Client: The target is a putative DNA-binding protein from Desulfovibrio sp. DV.

Target sequence: MPSPMETVTIPDRLHFPGLLVVRMEDASMEPVIRRHAFVGIDRRRTTLASGELYALDIVPEGLVLIRVMVDTENRRYVLQSENGQPPRHYPFAAPGLTSLGRVVWVIQEL

Starting nanobody, numbered sequentially along the chain: QVQLVESGGGLVQAGGSLRLSCAASGLTLRDNTTGWFRQAPGKEREFVAAIGLGGDPVYADSVKGRFTISRDNSKNTQYLQMNSLKPEDTAVYYCAARDYSGGPNGFPYRYWGQGTQVTVSS

Predicted starting complex, target first:
Amino acid sequence: MPSPMETVTIPDRLHFPGLLVVRMEDASMEPVIRRHAFVGIDRRRTTLASGELYALDIVPEGLVLIRVMVDTENRRYVLQSENGQPPRHYPFAAPGLTSLGRVVWVIQEL
Amino acid sequence: QVQLVESGGGLVQAGGSLRLSCAASGLTLRDNTTGWFRQAPGKEREFVAAIGLGGDPVYADSVKGRFTISRDNSKNTQYLQMNSLKPEDTAVYYCAARDYSGGPNGFPYRYWGQGTQVTVSS
């Protein structure tokens, strides 16, 4: 069953053309992004820079918010959760990973 | 309101072919990750194939080389061409899609069709 749509009012300075706002549905990025946080994604910034947080479409999994390390020596992405889970590896050549954009802000309760 | 409607299932002899269709309304397939899952009796639902936002198809190992997923954006319909069918492919096949608008992070698919039965006899 789909969750009801939620809206959030944000300061004008956090809004820009290409903003995508999603709600964090799991704890995989805690404490950096807490469950139920609102997460701002800049869809204009899709190029994966090592060490930054991104929204990724990963088939078949779906939308994933995660830290990306670019490992050029081994020709792979290393996807790092913040909750102590082991990192996941994605070869550059593997299909099914698409960058939706960079995480640029988080609004959350502590 | 998102609606996914599967068709094309049926009974087929081993080695035969079927083509499944999934017509979508309320979302645009081109802008979303969409695909196919299946569930055999007494088993968990499993991934079959999907087309991600990058447009590349991804297949489960068990169907790679035999099944082809495709999409007709003008009809907002996706297809699963199933060739060289085996009795092990017998299952209810589901069309599924994600919803990005305000939707949950990290969950696979929010919208599901009712399923279509595929039965492959020996």

Consultant: All structures and binding outcomes here are computed predictions, not measurements.

Client: What does G102T, in the binder's CDR3, do to binding strength?

Consultant: Predicted strength is essentially unaffected. Gly102 grazes the target's Met5 and Val21, and threonine only brushes its Leu20. Neither makes a substantial contact, so the starting design remains the reference.

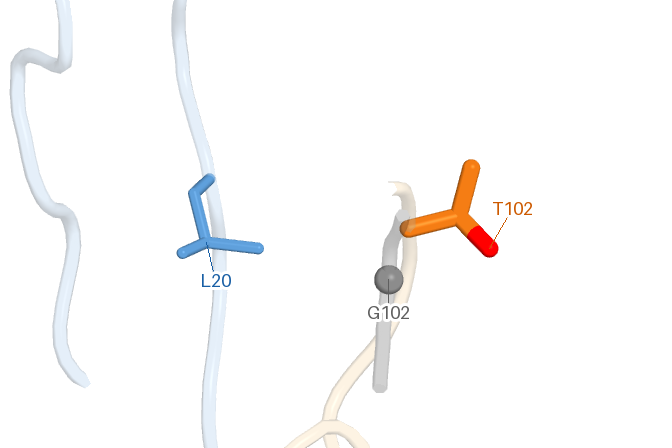
G102T beside target Leu20, with the old binder overlaid on the new pose (old side chains gray, new ones orange, target residues blue). These views use one predicted model apiece and draw its polar contacts as dashes; the description keeps to bonds found in a majority of the models.

Client: How does V58Y with R98S stack up against the reference?

Consultant: Far behind in the predictions. In CDR2, Val58 rests on the target's Val59 and Pro95. In CDR3, Arg98 forms a salt bridge with target Asp57 and hydrogen-bonds to the backbone of target Gly62. The candidate has no reliable pose, so crowding by tyrosine and the loss of arginine's bonds are both possible causes.

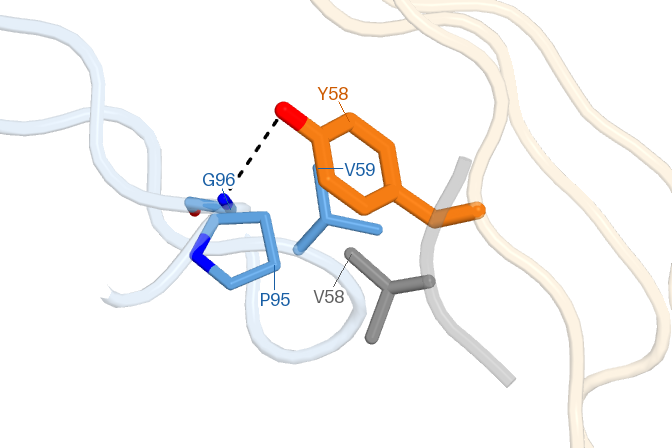
V58Y with target Val59, Pro95 and Gly96.

Client: Is N105G, in CDR3, a gain, a loss or neutral?

Consultant: A predicted gain, and it becomes the reference. Asn105 hardly reaches the target's Arg23 and Glu25, and glycine makes little contact itself. But the neighboring binder residue, Pro104, now lies against target Met24 and Leu63 and forms a backbone-to-backbone hydrogen bond with target Glu25. Glycine's small size and flexibility probably let the loop settle there.

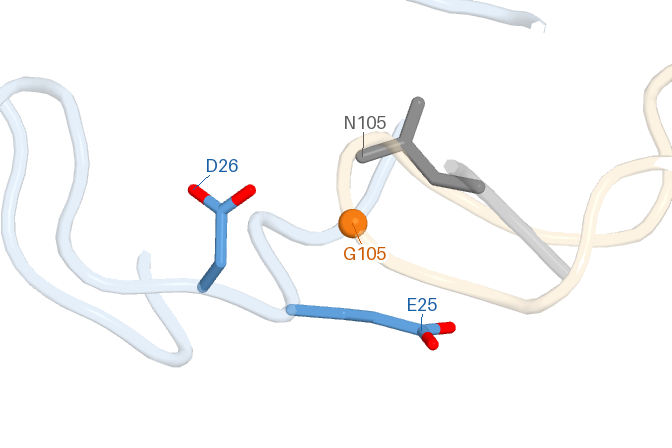
N105G near target Glu25 and Asp26, with the old binder overlaid.

Client: Does G54Y, in CDR2, help or hurt?

Consultant: It hurts predicted binding. Gly54 makes a backbone hydrogen bond to the target's Thr98. Tyrosine instead leans on Thr98 and bonds to the backbone of target Ser99, which apparently does not compensate for losing glycine's close fit.

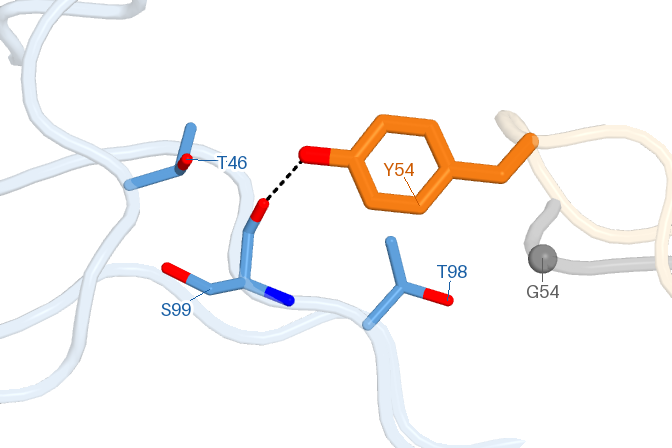
G54Y with target Thr46, Thr98 and Ser99.

Client: Where does Y100W with P108L, both in CDR3, belong: stronger, weaker or unchanged?

Consultant: Among the weaker binders, as modelled. Tyr100 hydrogen-bonds to the target's Asp57 and presses against both it and Leu100, while tryptophan keeps only the leucine contact. Pro108 sits against target Glu61, whereas Leu108 finds no lasting partner. Either loss could be responsible.

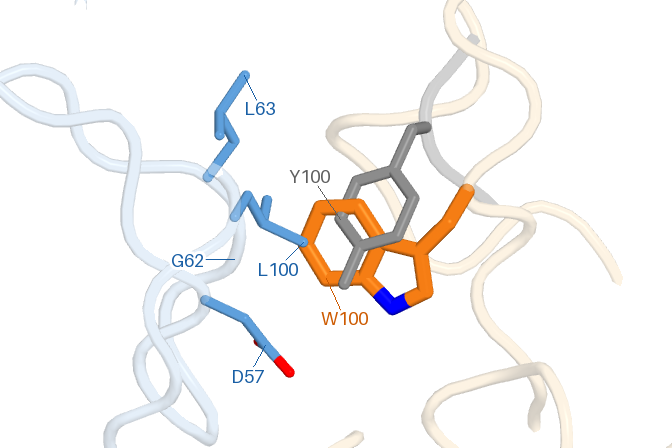
Y100W with target Asp57, Gly62, Leu63 and Leu100.

Client: Does L53F with G54Y, in CDR2, gain or lose affinity?

Consultant: It loses much of its predicted affinity. Leu53 normally nestles against the target's Asp57 and Thr98, beside Gly54's backbone bond. With two aromatic rings here, no dependable pose emerges. G54Y alone costs less, suggesting that phenylalanine adds to the crowding, at least next to tyrosine.

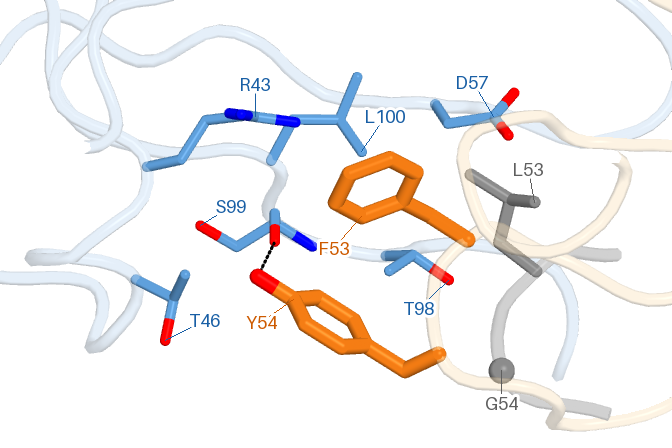
L53F and G54Y with target residues including Asp57, Thr98, Ser99 and Leu100.

Client: What is the impact of G52L with G106S?

Consultant: Computed binding strength falls sharply. Gly52 in CDR2 skims the target's Asp57 and Val59, and Gly106 in CDR3 skims its Glu25. Leucine may not fit, or serine may disturb the loop, but the pose is too uncertain to say.

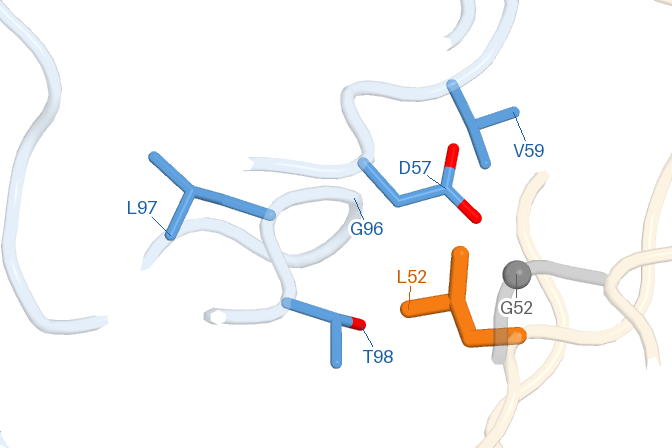
G52L with target Asp57, Val59 and Gly96 through Thr98.

Client: How does V58I with R98M compare?

Consultant: It is predicted to trail the reference. Isoleucine keeps valine's contacts with the target's Val59 and Pro95 and adds Gly96, while binder Leu53 reaches target Leu100. Methionine still touches target Gly62 but cannot make arginine's salt bridge to Asp57. Depriving that acid of a polar partner may outweigh the added packing, though the two replacements cannot be separated.

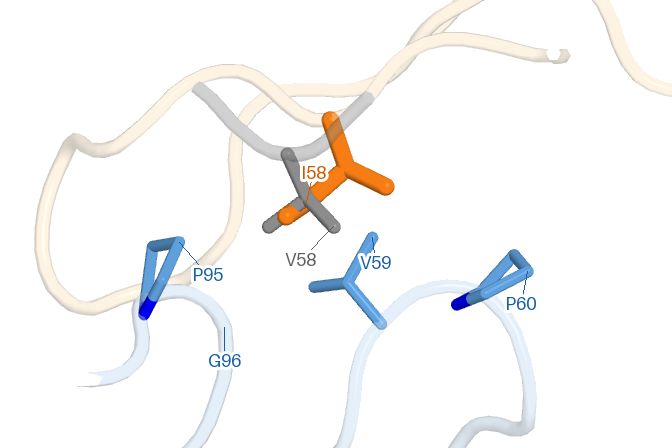
V58I with target Val59, Pro60, Pro95 and Gly96.

Client: How would you label G105F?

Consultant: A predicted loss. Unlike glycine, phenylalanine makes substantial contacts, with the target's Pro4, Met5 and Arg23. But binder Pro104 gives up target Met24, Leu63 and the backbone bond with Glu25. Like the original asparagine, this side chain seems to keep Pro104 from settling.

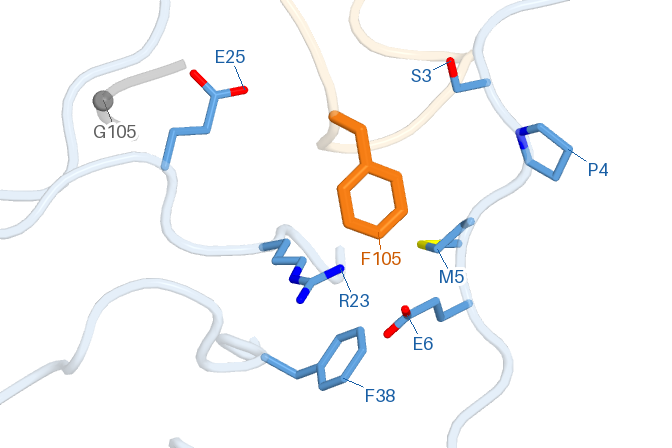
G105F with target residues including Pro4, Met5 and Arg23, with the old binder overlaid.

Client: Does D56F with P57M, in CDR2, help or hurt?

Consultant: It hurts badly in the predictions. The binder's Asp56 rests against target Pro95, which its Pro57 just grazes. The candidate yields no trustworthy pose. Trading a charge and a rigid proline for two large hydrophobic residues may reshape the loop, but contacts cannot confirm that.

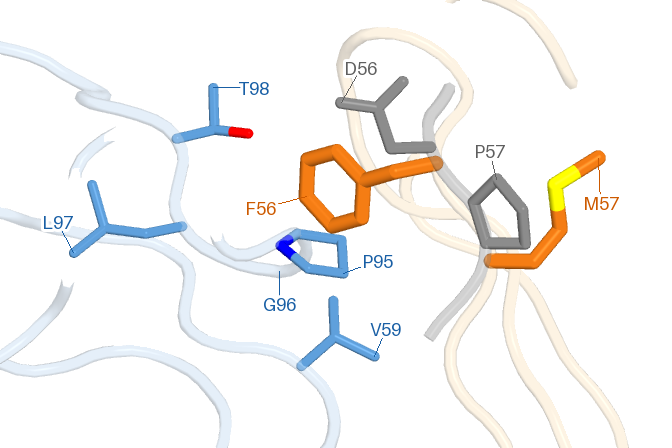
D56F and P57M with target Val59 and Pro95 through Thr98.

Client: Which bin takes P57V with G106I?

Consultant: Weaker binder, by prediction. Valine, like proline, scarcely meets target Pro95, although binder Asp56 gains a hydrogen bond to the backbone of target Gly96. Isoleucine presses on target Glu25, which glycine only skims, and binder Pro104 loses its backbone bond to that residue. That loss is a plausible cause, but neither replacement is isolated.

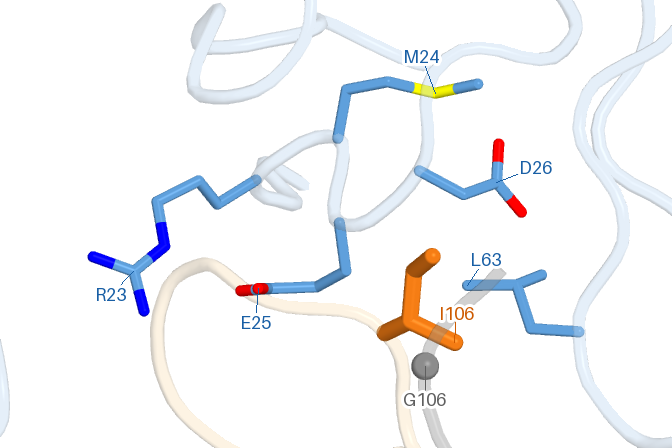
G106I with target Arg23 through Asp26 and Leu63, with the old binder overlaid.

Client: What happens to affinity with R98Q?

Consultant: It gains predicted affinity and becomes the reference, retaining Gly105. Arginine's salt bridge to target Asp57 and its packing against Gly62 give way to faint contacts with those residues and target Pro60. The contacts don't explain the gain. Perhaps a shorter side chain that is still polar fits more easily beside the acid.

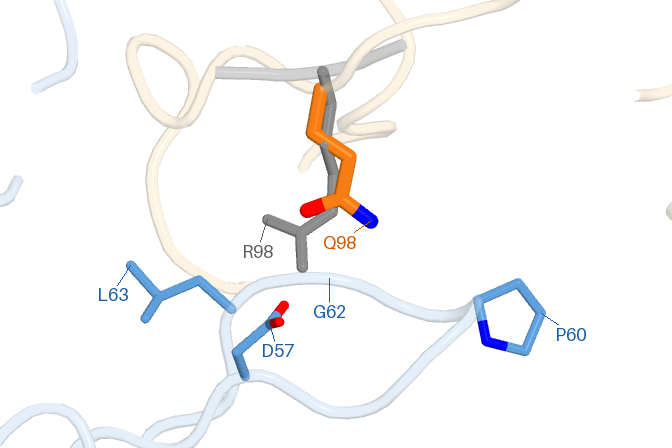
R98Q with target Asp57, Pro60, Gly62 and Leu63.

Client: What impact does G52A have?

Consultant: Predicted strength hardly moves, so the reference stays. Glycine brushes the target's Asp57 and Val59, and alanine brushes its Val59, Gly96 and Thr98. A methyl group seems tolerable, although binder Gly54 loses its backbone bond to Thr98.

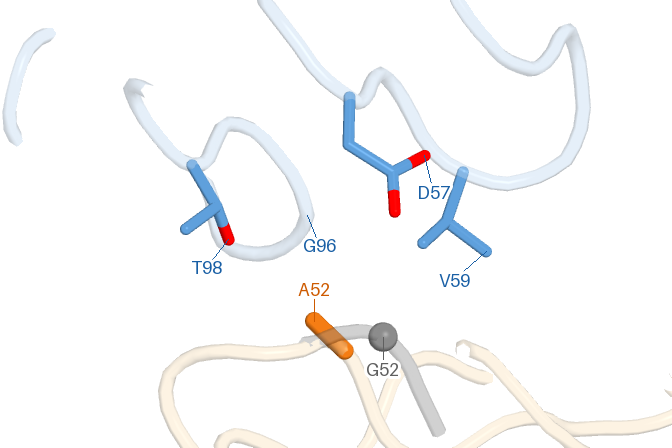
G52A with target Asp57, Val59, Gly96 and Thr98.

Client: How does S101K, in CDR3, stack up?

Consultant: Behind the reference, as computed. Serine lightly touches the target's Pro2, Ser3 and Met5, and lysine only Met5. Its charge finds no partner, but such slight contacts leave the decline unexplained.

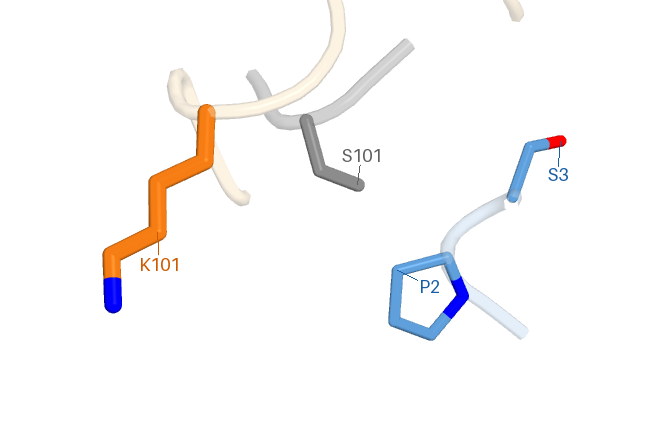
S101K near target Pro2 and Ser3.

Client: Is P108G a gain, a loss or neutral?

Consultant: A modelled loss. Pro108 lies against target Gly62, while glycine merely skims that stretch. The binder shifts, and its Pro104 loses target Val22, Met24 and the backbone bond with Glu25. Proline's rigid ring probably braces CDR3, supporting contacts several residues away.

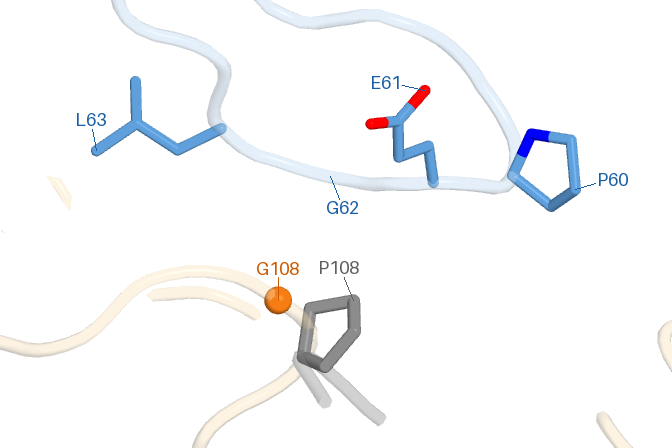
P108G with target Pro60 through Leu63.

Client: Does Y100F with G106A help or hurt?

Consultant: It helps predicted binding, and both replacements enter the reference. Tyrosine here hydrogen-bonds to the target's Asp57 and touches its Leu63. Phenylalanine gives up that bond but fits against target Asp57, Leu63 and Leu100, a largely hydrophobic setting that should suit a plain ring. Alanine, like glycine, only grazes target Glu25. The contacts point toward phenylalanine, but the credit belongs to the pair.

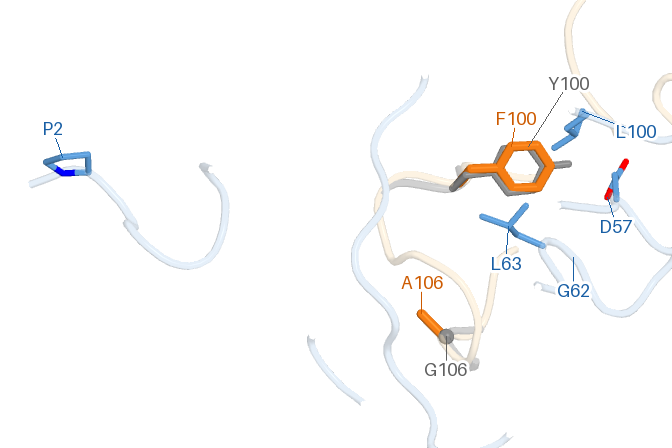
Y100F and G106A with target residues including Asp57, Leu63 and Leu100.

Client: Does P108G gain or lose affinity on this new reference?

Consultant: It loses predicted affinity. Proline's packing against the target's Glu61 and Gly62 dwindles to a slight touch on Glu61, and the pose moves. Binder Leu53 gains a backbone bond to target Asp57 and contact with Leu100, and binder Pro104 reaches target Met5. However, Pro104 leaves target Val22 and Met24, and binder Gln98 loses the hydrogen bond to Asp57 that it makes in this reference. Again, proline appears to hold the loop in place.

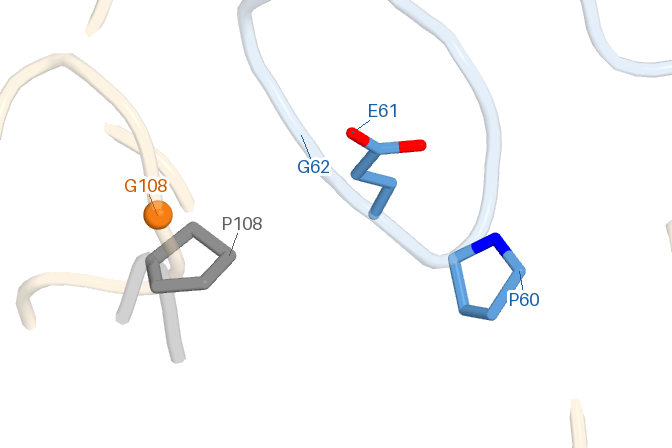
P108G with target Pro60, Glu61 and Gly62.

Client: Which design comes out best overall?

Consultant: The one carrying R98Q, Y100F, N105G and G106A. It is predicted to bind far better than the starting design, with moderate confidence in the modelled interface.

Its sequence is: QVQLVESGGGLVQAGGSLRLSCAASGLTLRDNTTGWFRQAPGKEREFVAAIGLGGDPVYADSVKGRFTISRDNSKNTQYLQMNSLKPEDTAVYYCAAQDFSGGPGAFPYRYWGQGTQVTVSS

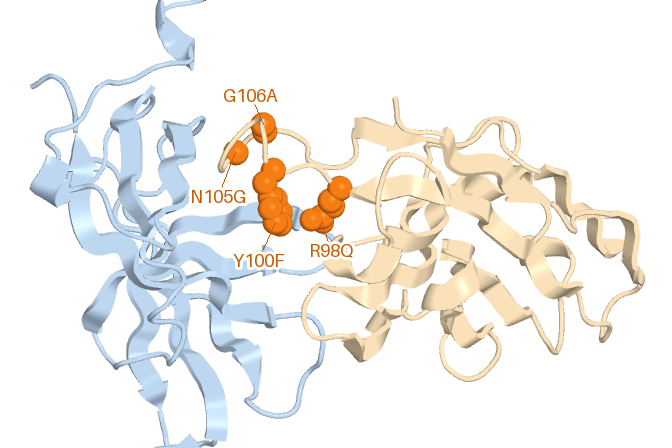
The final complex, with the target pale blue, the binder pale orange and side chains that differ from the start as orange spheres.

Client: What does this target want from a binder?

Consultant: The predictions favor a well-seated CDR3. The binder's Pro104 covers the target's hydrophobic Val22, Met24, Leu63 and Leu65, and pairs backbone to backbone with its Glu25 and Asp26. That goes with glycine at binder position 105, glycine or alanine at 106, and a rigid Pro108 against target Glu61 and Gly62.

Around target Asp57, they favor neutral hydrogen-bonding partners, the binder's Thr33 and Gln98, with its Phe100 bridging to target Leu63 and Leu100. The binder's Phe47, Val58 and Tyr109 cover the nonpolar patch of target Val59, Pro60 and Pro95, while its Leu53 and Gly54 hold target Thr98.

They disfavor bulky replacements in CDR2, though most are seen only in pairs, as well as large side chains at binder positions 105 and 106, lysine at 101 and removal of Pro108. New contacts tend not to pay when they displace Pro104.